Side-chain swaps in a minibinder against an archaeal ribonuclease H-like protein

The target is a 14.7 kDa ribonuclease H-like protein from Archaea. The binding site spans two helical stretches, a neighboring strand and the adjoining loops, and mixes hydrophobic with polar and charged side chains.

Target sequence: MSIYLYVDGASKGNPGDAAIGLIIKDCNGKVLRKYKEYIGVATNNMAEYIALKKGLEIAAEYGKDITVMMDSRLLVKQMRKEYKVKKAHLREMMRKIEDIIARNNLNVSYIYIPREENADADRLANDAIIEHYNNNRM

Starting binder, 80 residues: QRLTLFEWAFLIPFREYRRQGLSKDEAIEKAARDVANDDKPDDSSKDVSPVLPPLARVLRALAQASDANDFDEVMRKFNQ

Folding the sequences together gives this model.
Amino acid sequence: MSIYLYVDGASKGNPGDAAIGLIIKDCNGKVLRKYKEYIGVATNNMAEYIALKKGLEIAAEYGKDITVMMDSRLLVKQMRKEYKVKKAHLREMMRKIEDIIARNNLNVSYIYIPREENADADRLANDAIIEHYNNNRM
Amino acid sequence: QRLTLFEWAFLIPFREYRRQGLSKDEAIEKAARDVANDDKPDDSSKDVSPVLPPLARVLRALAQASDANDFDEVMRKFNQ
């Protein structure tokens, strides 16, 4: 079964309070899963990597053929091996993502989409940040 | 108790710089710059002061650790 995974990472500042959002759809556009999580202080780039990692972990429960939709051109090119990942912490995050792909025998493709086409994943990530602030009253 | 995501992200390049022979202080500064600027190729001019507060307890632990085993002591302290 072909699975479509939409991921987004968000942060309030760079670095700042960060969260991830993701949506998994079947080939007909039916939503199979939504997920959001506050992840602590991170850069925007770190949040995007964590969203991808968590997204692949969850999507593996639904199928082996996964098409990832992301609004980060940098991350798409890095995962396609068109750009080298220079920063050590991002290389380690990439290695962890590649381990998930290998251990679950996933067949993964990465596609760039414009930000407006990723609005639902973005809303999930921002909702997680807002919920974090509401749970931590001043 | 456990390392935060940002503390972990800092400690990875810190260990690599230490393995390259940089002093503890040099490795701290370079690793802080790496995590402050992880969306740009090589920009050594960036202000790192925004990344210091979320790293405060790790930086304090590194200051207390022996130079020979600084990374391992910090990892043992927070990765229980």
């Amino acid at each position: 079964m072909s699975i479509y995974l939409y991921v987004d990472g968000a942060s309030k500042g760079n670095p700042g309070d960060a969260a991830i959002g993701l949506i998994i759809k079947d080939c007909n556009g039916k939503v199979l899963r939504k997920y959001k999580e506050y992840i602590g202080v991170a850069t925007n780039n770190m949040a995007e990597y964590i969203a991808l990692k968590k997204g692949l972990e969850i999507a593996a429960e639904y199928g082996k053929d996964i098409t990832v939709m992301m609004d980060s051109r940098l991350l798409v090119k890095q995962m396609r091996k068109e750009y080298k990942v220079k920063k050590a912490h991002l290389r380690e995050m990439m290695r962890k993502i590649e381990d998930i792909i290998a251990r679950n025998n996933l067949n993964v493709s990465y596609i760039y989409i414009p930000r407006e086409e990723n609005a639902d994943a973005d809303r999930l990530a921002n909702d997680a940040i807002i919920e974090h602030y509401n749970n931590n009253r001043m | 108790q456990r390392l935060t995501l940002f503390e972990w992200a800092f400690l990875i390049p810190f260990r690599e710089y230490r393995r390259q022979g940089l002093s503890k202080d040099e490795a701290i500064e370079k690793a802080a710059r790496d995590v402050a600027n992880d969306d740009k190729p090589d920009d050594s001019s960036k202000d790192v002061s925004p990344v210091l507060p979320p790293l405060a307890r790790v930086l304090r632990a590194l200051a207390q650790a022996s130079d020979a085993n600084d990374f391992d002591e910090v990892m043992r302290k927070f990765n229980q």

The binder's first helix lies across target Ile39, Val41, Met46, Ile50, Ala88 and His89. Its second helix and the following loop meet target Thr43, Asn45 and Lys87, and its third helix reaches target Pro15. All structures and binding effects described here are computed, and none is measured. Each trial changes the binder and is compared with the current lead, initially the starting design.

Trial 1 swaps Asp38 to Asn. This loop aspartate hydrogen bonds to target Thr43 and His89, makes a backbone hydrogen bond with Asn45 and rests against Leu90. Predicted engagement of the target wanes sharply. Asn38 retains only a contact with Asn45, while binder Asp39 picks up target Gln78, Val85 and Lys86. Since the amide is nearly the same size, the site probably depends on the carboxylate's charge or its ability to accept hydrogen bonds at both oxygens.

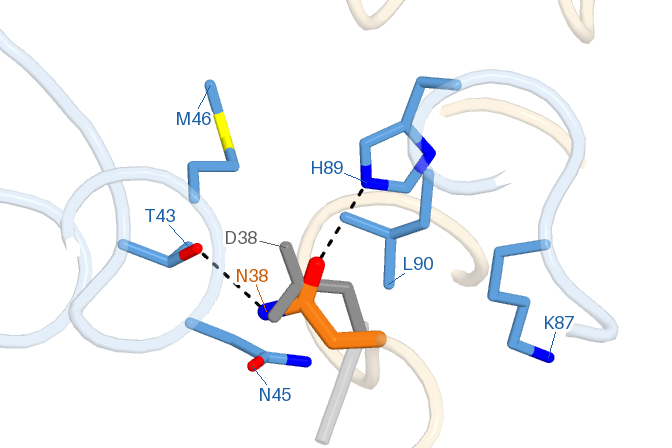
Asp38 to Asn near target Thr43, Asn45 and His89, with the old side chain gray, the new one orange and target residues blue. In every panel, a dashed line is a polar contact in that particular model; some don't hold up in repeat predictions, and the text doesn't count them.

Trial 2 swaps Ile12 to Tyr in the first helix, where the isoleucine lies against target Ala88 and His89. Here, modelled binding gets worse. Tyr12 keeps Ala88 and hydrogen bonds to Glu92, but leaves His89. An exposed hydrogen bond may be poor compensation for close nonpolar contact with the histidine ring.

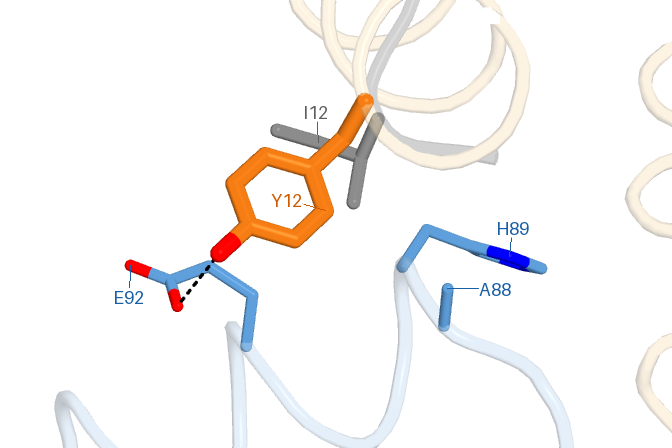
Ile12 to Tyr, with target Ala88, His89 and Glu92.

Trial 3 combines Val35 to Asp with Lys40 to His. Val35, in the second helix, contacts target His89, and the loop residue Lys40 grazes Lys87. With these swaps, the binder is predicted to hold the target much less firmly, and it has no reliable placement. Burying a charge in place of valine could be costly, but the two effects cannot be separated.

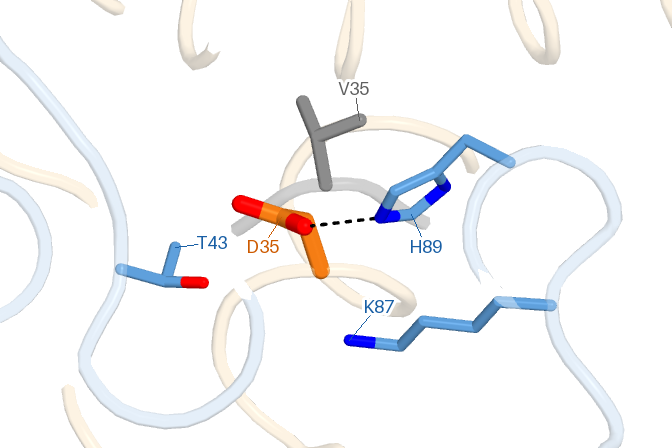
Val35 to Asp, with target Thr43, Lys87 and His89.

Trial 4 pairs Leu5 to Glu with Ala9 to Leu, both in the first helix. Leu5 sits on target Ile39, Met46 and Ile50, and Ala9 on Met46 and His89. For the binder carrying both, computed association is disfavored relative to the current lead. Glu5 keeps only Ile50, Leu9 adds Met93, and binder Pro13 loses target Ala88. A charge on the hydrophobic patch, extra bulk at position 9, or both may be responsible.

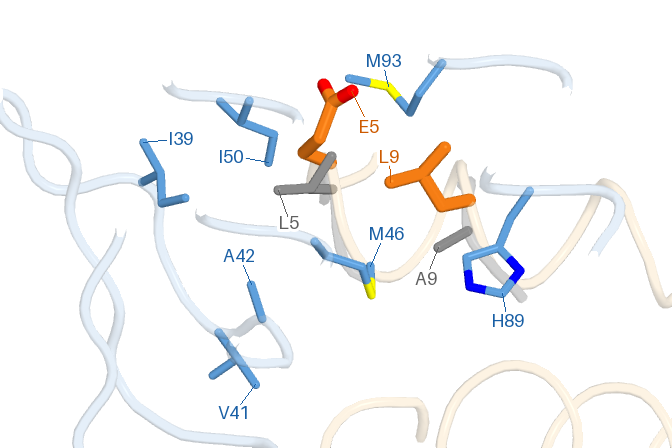
Leu5 to Glu and Ala9 to Leu, with target Ile39, Met46, Ile50, His89 and Met93.

Trial 5 swaps Asp42 to Glu, at a loop position with no lasting target contact. Predicted engagement persists essentially unchanged. Glu42 also finds no steady partner, so the longer acid presumably stays in solvent.

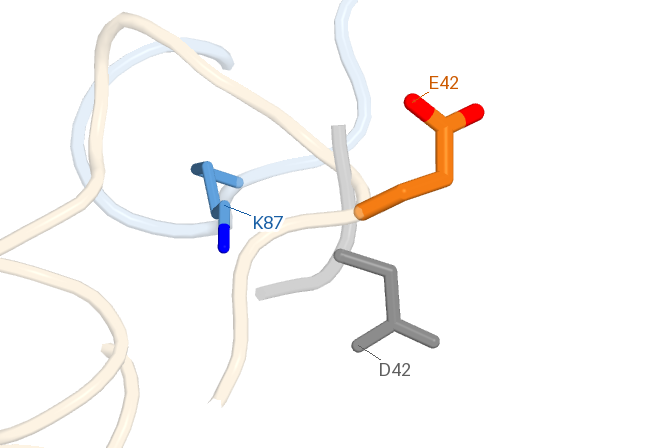
Asp42 to Glu, with target Lys87.

Trial 6 combines Asp34 to Gln with Lys40 to Asp. Asp34, in the second helix, leans on target Lys87, which Lys40 only brushes. For this pair, modelled binding gets worse. Gln34 hydrogen bonds to the backbone of target Ala88, while Lys87 gains a backbone hydrogen bond with binder Asp40 and a salt bridge with binder Asp43. These additions do not explain the decline, though losing the acid beside Lys87 at position 34 may contribute.

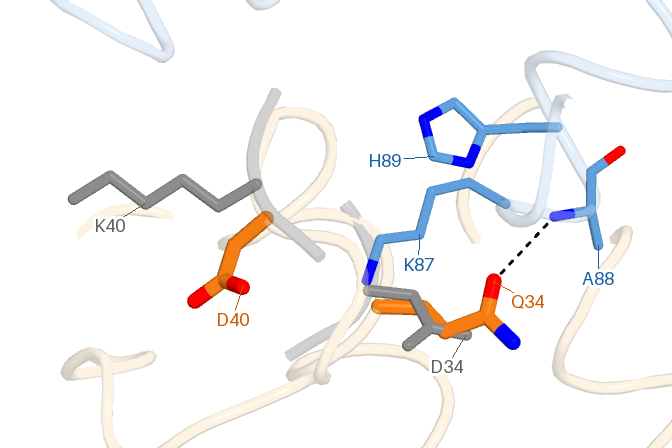
Asp34 to Gln and Lys40 to Asp, with target Lys87, Ala88 and His89.

Trial 7 pairs Glu16 to Phe with Asp38 to Tyr. Glu16, in the first helix, forms a salt bridge with target Arg91, and Asp38 bonds to Thr43, Asn45 and His89. With both aromatics, the binder is expected to hold the target far less firmly, and its position becomes uncertain. Losing the Asp38 carboxylate could suffice, given trial 1, so the effect of Phe16 is unknown.

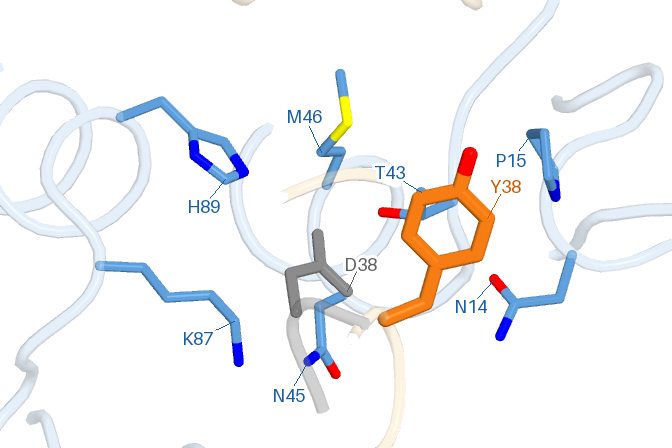
Asp38 to Tyr, with target Thr43, Asn45, Met46 and His89.

Trial 8 combines Asp38 to Leu with Asp42 to Pro, replacing the aspartate between target Thr43 and His89 and another without a steady partner. For this binder, predicted association is strongly disfavored relative to the current lead, and no dependable arrangement emerges. Leucine's side chain cannot accept hydrogen bonds, a likely cause, although proline may also distort the loop.

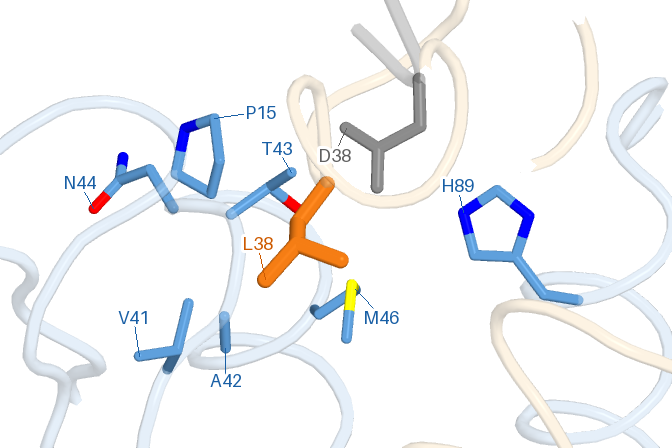
Asp38 to Leu, laid onto the earlier design's pose, with target Thr43, Met46 and His89.

Trial 9 pairs Ile12 to Met with Asp34 to Ile. The old residues contact target Ala88 and His89, and Lys87, respectively. Computed engagement wanes sharply. Both replacements keep those partners, but binder Leu5 and Phe6 lose target Met46, and binder Val35 loses His89. Meanwhile, binder residues 4 to 6 gain contacts at target Val41 and Ala42. This suggests a less favorable seating of the first helix, attributable to neither swap alone.

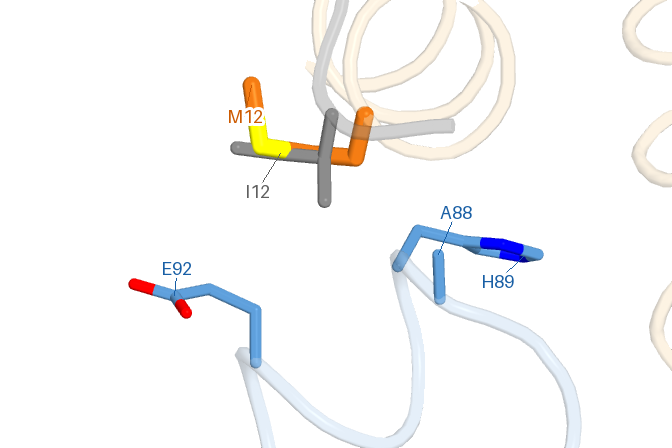
Ile12 to Met, with target Ala88, His89 and Glu92.

Trial 10 combines Asp38 to Tyr with Val51 to Tyr. Asp38 bonds to target Thr43, Asn45 and His89, and Val51, in the third helix, touches Pro15. In this case, predicted binding gets much worse, and the complex cannot be modelled with confidence. The result fits the other replacements of Asp38 and says little about Tyr51.

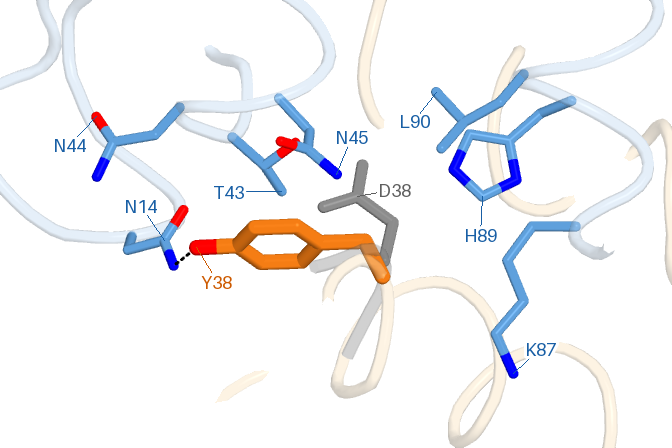
Asp38 to Tyr, with target Thr43, Asn45, His89 and Leu90.

Trial 11 pairs Leu5 to Ile with Pro13 to Asp. Leu5 covers target Ile39, Met46 and Ile50, and Pro13, further along the first helix, meets Ala88. With these swaps, the binder is predicted to hold the target more firmly, and it becomes the current lead. Ile5 keeps Ile39 and Ile50, while Asp13 hydrogen bonds to both the backbone and the side chain of His89. Binder Glu16 gains target Ala88, Val35 leaves His89, and Asp38 trades close contact with His89 and Leu90 for Asn45 while keeping its hydrogen bonds. The new bonds plausibly drive the gain, and removing proline may relax the helix, but this trial isolates neither swap.

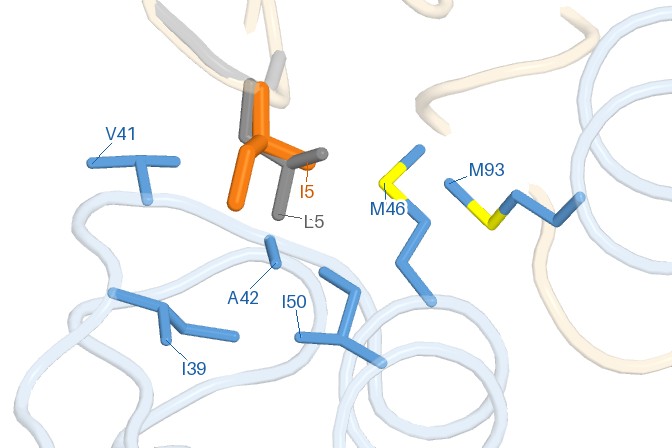
Leu5 to Ile, with target Ile39, Val41, Met46 and Ile50.

Trial 12 swaps Phe6 to Leu in the first helix, where the ring rests on target Pro15, Val41 and Met46. For the binder carrying Leu6, modelled association is on par with the current lead, and the swap is not kept. Leucine only skims Pro15 and Val41, so the ring's fuller contact appears dispensable here.

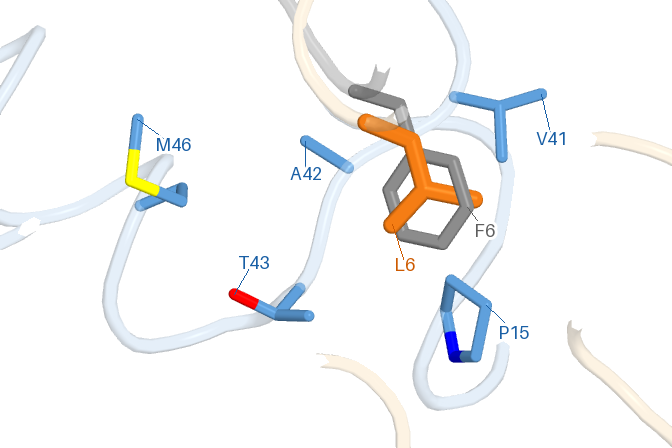
Phe6 to Leu, with target Pro15, Val41 and Met46.

Trial 13 swaps Asp13 to Leu, replacing an acid hydrogen bonded to target His89. Predicted engagement wanes. Leu13 still touches the histidine but forms neither hydrogen bond, and binder Asp38 shifts its close contacts back toward target His89 and Leu90. This single swap suggests that polar bonding at position 13 is worth more than hydrophobic contact.

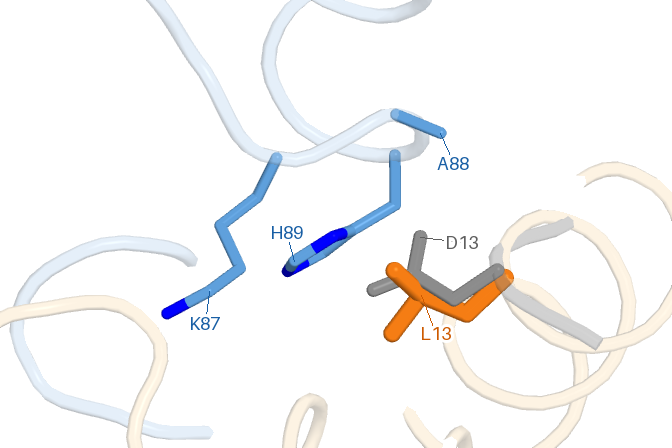
Asp13 to Leu, with target Lys87, Ala88 and His89.

Trial 14 combines Asp13 to Trp with Lys46 to Val. Asp13 bonds to target His89, whereas binder Lys46 lies in a loop without steady target contact. With this pair, computed binding gets much worse. Trp13 spreads over target Lys87, Ala88 and His89 and hydrogen bonds to the histidine side chain, but the bond to its backbone is lost. Binder Asp34 forms a salt bridge with target Lys87, and Val46 remains unpartnered. The indole is probably a poor substitute for a compact acid, although Val46 could affect the loop.

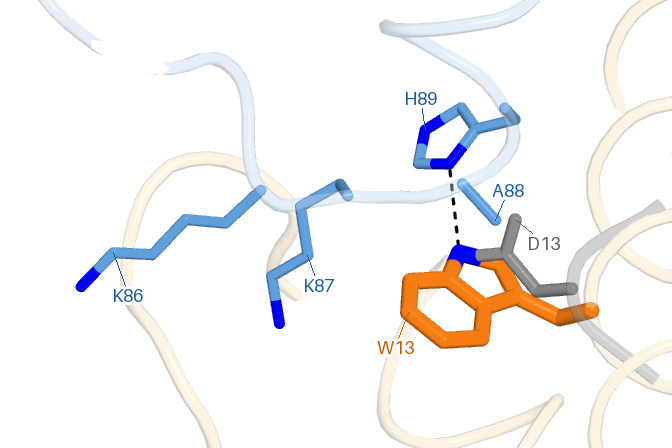
Asp13 to Trp, with target Lys86, Lys87, Ala88 and His89.

Trial 15 pairs Ile5 to Leu with Glu16 to Asn. Ile5 contacts target Ile39 and Ile50, while Glu16 touches Ala88 and pairs with Arg91. This binder is expected to hold the target about as firmly, and the current lead stands. Leu5 adds Ala42, and Asn16 keeps Ala88 without the salt bridge. Unless the effects cancel, either aliphatic residue suits position 5 and the salt bridge contributes little.

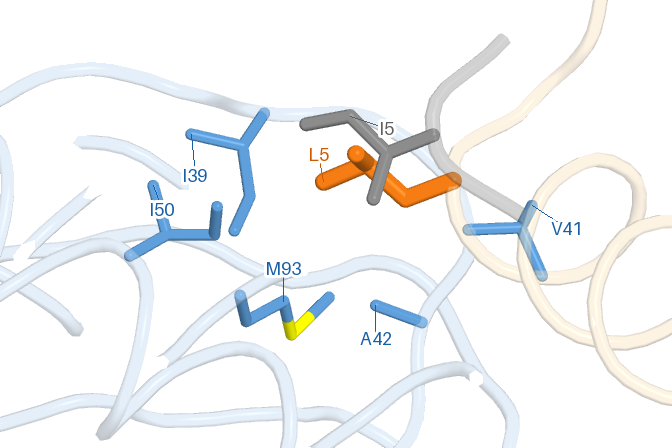
Ile5 to Leu, with target Ile39, Ala42 and Ile50.

Trial 16 swaps Ala9 to Gly, removing a methyl group that faces target Met46 and His89. For the binder carrying Gly9, predicted association is favored, and this design becomes the current lead. Glycine has only marginal contact with either residue, but binder Ile5 gains a backbone-to-backbone hydrogen bond with target Val41, and binder Pro54 reaches target Pro15. Although glycine usually destabilizes helices, here it may let the binder settle closer.

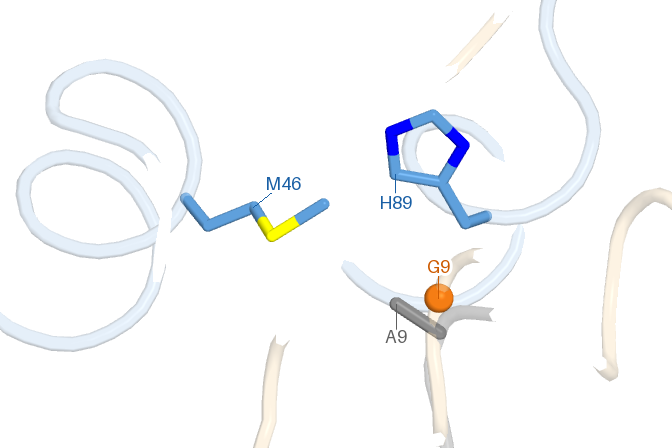
Ala9 to Gly, with target Met46 and His89.

Trial 17 combines Arg19 to Glu with Pro41 to Glu. Arg19, in the first helix, has no steady target partner, and the loop residue Pro41 grazes target Lys86. Modelled engagement persists about unchanged, and neither swap is kept. Glu19 stays free and Glu41 merely brushes target Tyr83 and Lys86, suggesting that both positions are peripheral.

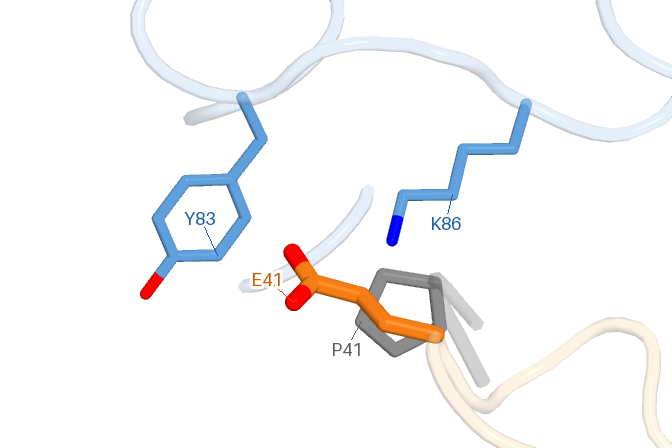
Pro41 to Glu, with target Tyr83 and Lys86.

Trial 18 tests Pro41 to Glu alone, again replacing a faint contact with target Lys86. Predicted binding stays about where it was, as does the current lead. Glu41 has no lasting contact, so proximity to a lysine apparently does not ensure a salt bridge.

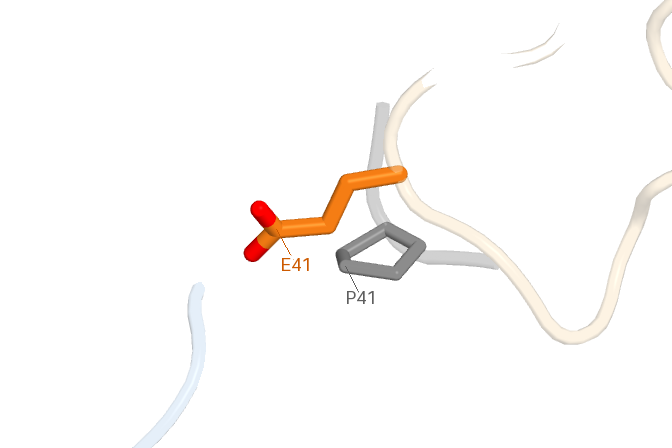
Pro41 to Glu, with no target residue close enough to draw.

Trial 19 pairs Asp25 to Glu with Pro41 to Glu. Asp25, in the second helix, lacks a steady partner, and Pro41 skims target Lys86. With these swaps, the binder is predicted to hold the target just as firmly, and neither is adopted. Glu25 remains free, while Glu41 lightly touches target Leu74, Gln78, Lys84, Lys86 and Lys87. Its changing neighbors across trials suggest a mobile side chain.

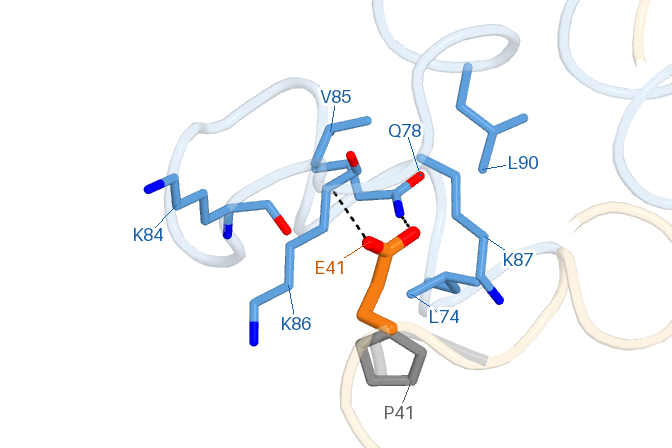
Pro41 to Glu, with target Leu74, Gln78, Lys84, Lys86 and Lys87.

The best design overall comes from trial 16 and carries Leu5 to Ile, Ala9 to Gly and Pro13 to Asp. It is predicted to bind better than the start, with a confidently modelled interface.

Final binder: QRLTIFEWGFLIDFREYRRQGLSKDEAIEKAARDVANDDKPDDSSKDVSPVLPPLARVLRALAQASDANDFDEVMRKFNQ

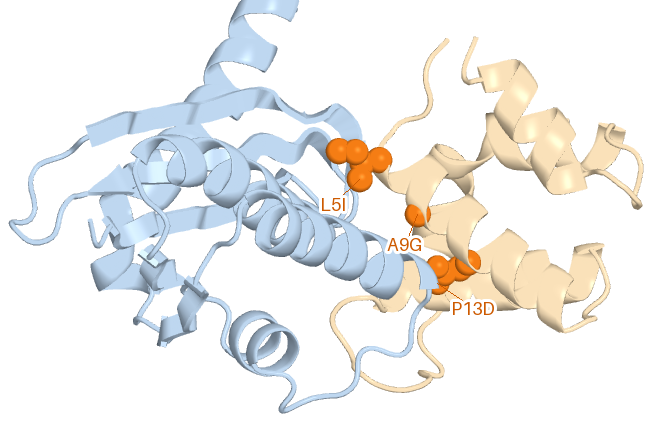
The final complex, with the target pale blue, the binder pale orange and side chains that differ from the start as orange spheres.

Against this target, the predictions favor compact acids at binder positions 38 and 13. Asp38 hydrogen bonds to target Thr43, Asn45 and His89, and Asp13 to His89 and the backbone of Ala88. They also favor glycine at position 9, facing target Met46 and His89, isoleucine at 12 against Ala88 and His89, and isoleucine or leucine at 5 on Ile39 and Ile50. Binder positions 5 and 6 add backbone hydrogen bonds with target Val41, and position 6 tolerates phenylalanine or leucine. Binder Trp8 contacts target His89, Glu92 and Met93 but is untested.

The predictions argue against replacing Asp38, even with asparagine, and against a larger hydrophobic residue at 13 or tyrosine at 12. Keeping Asp34 and Val35 and avoiding charge at 5 also look prudent, though that evidence comes only from paired swaps. The tested changes at binder positions 19, 25, 41 and 42, which lack firm target contacts, bring no predicted gain.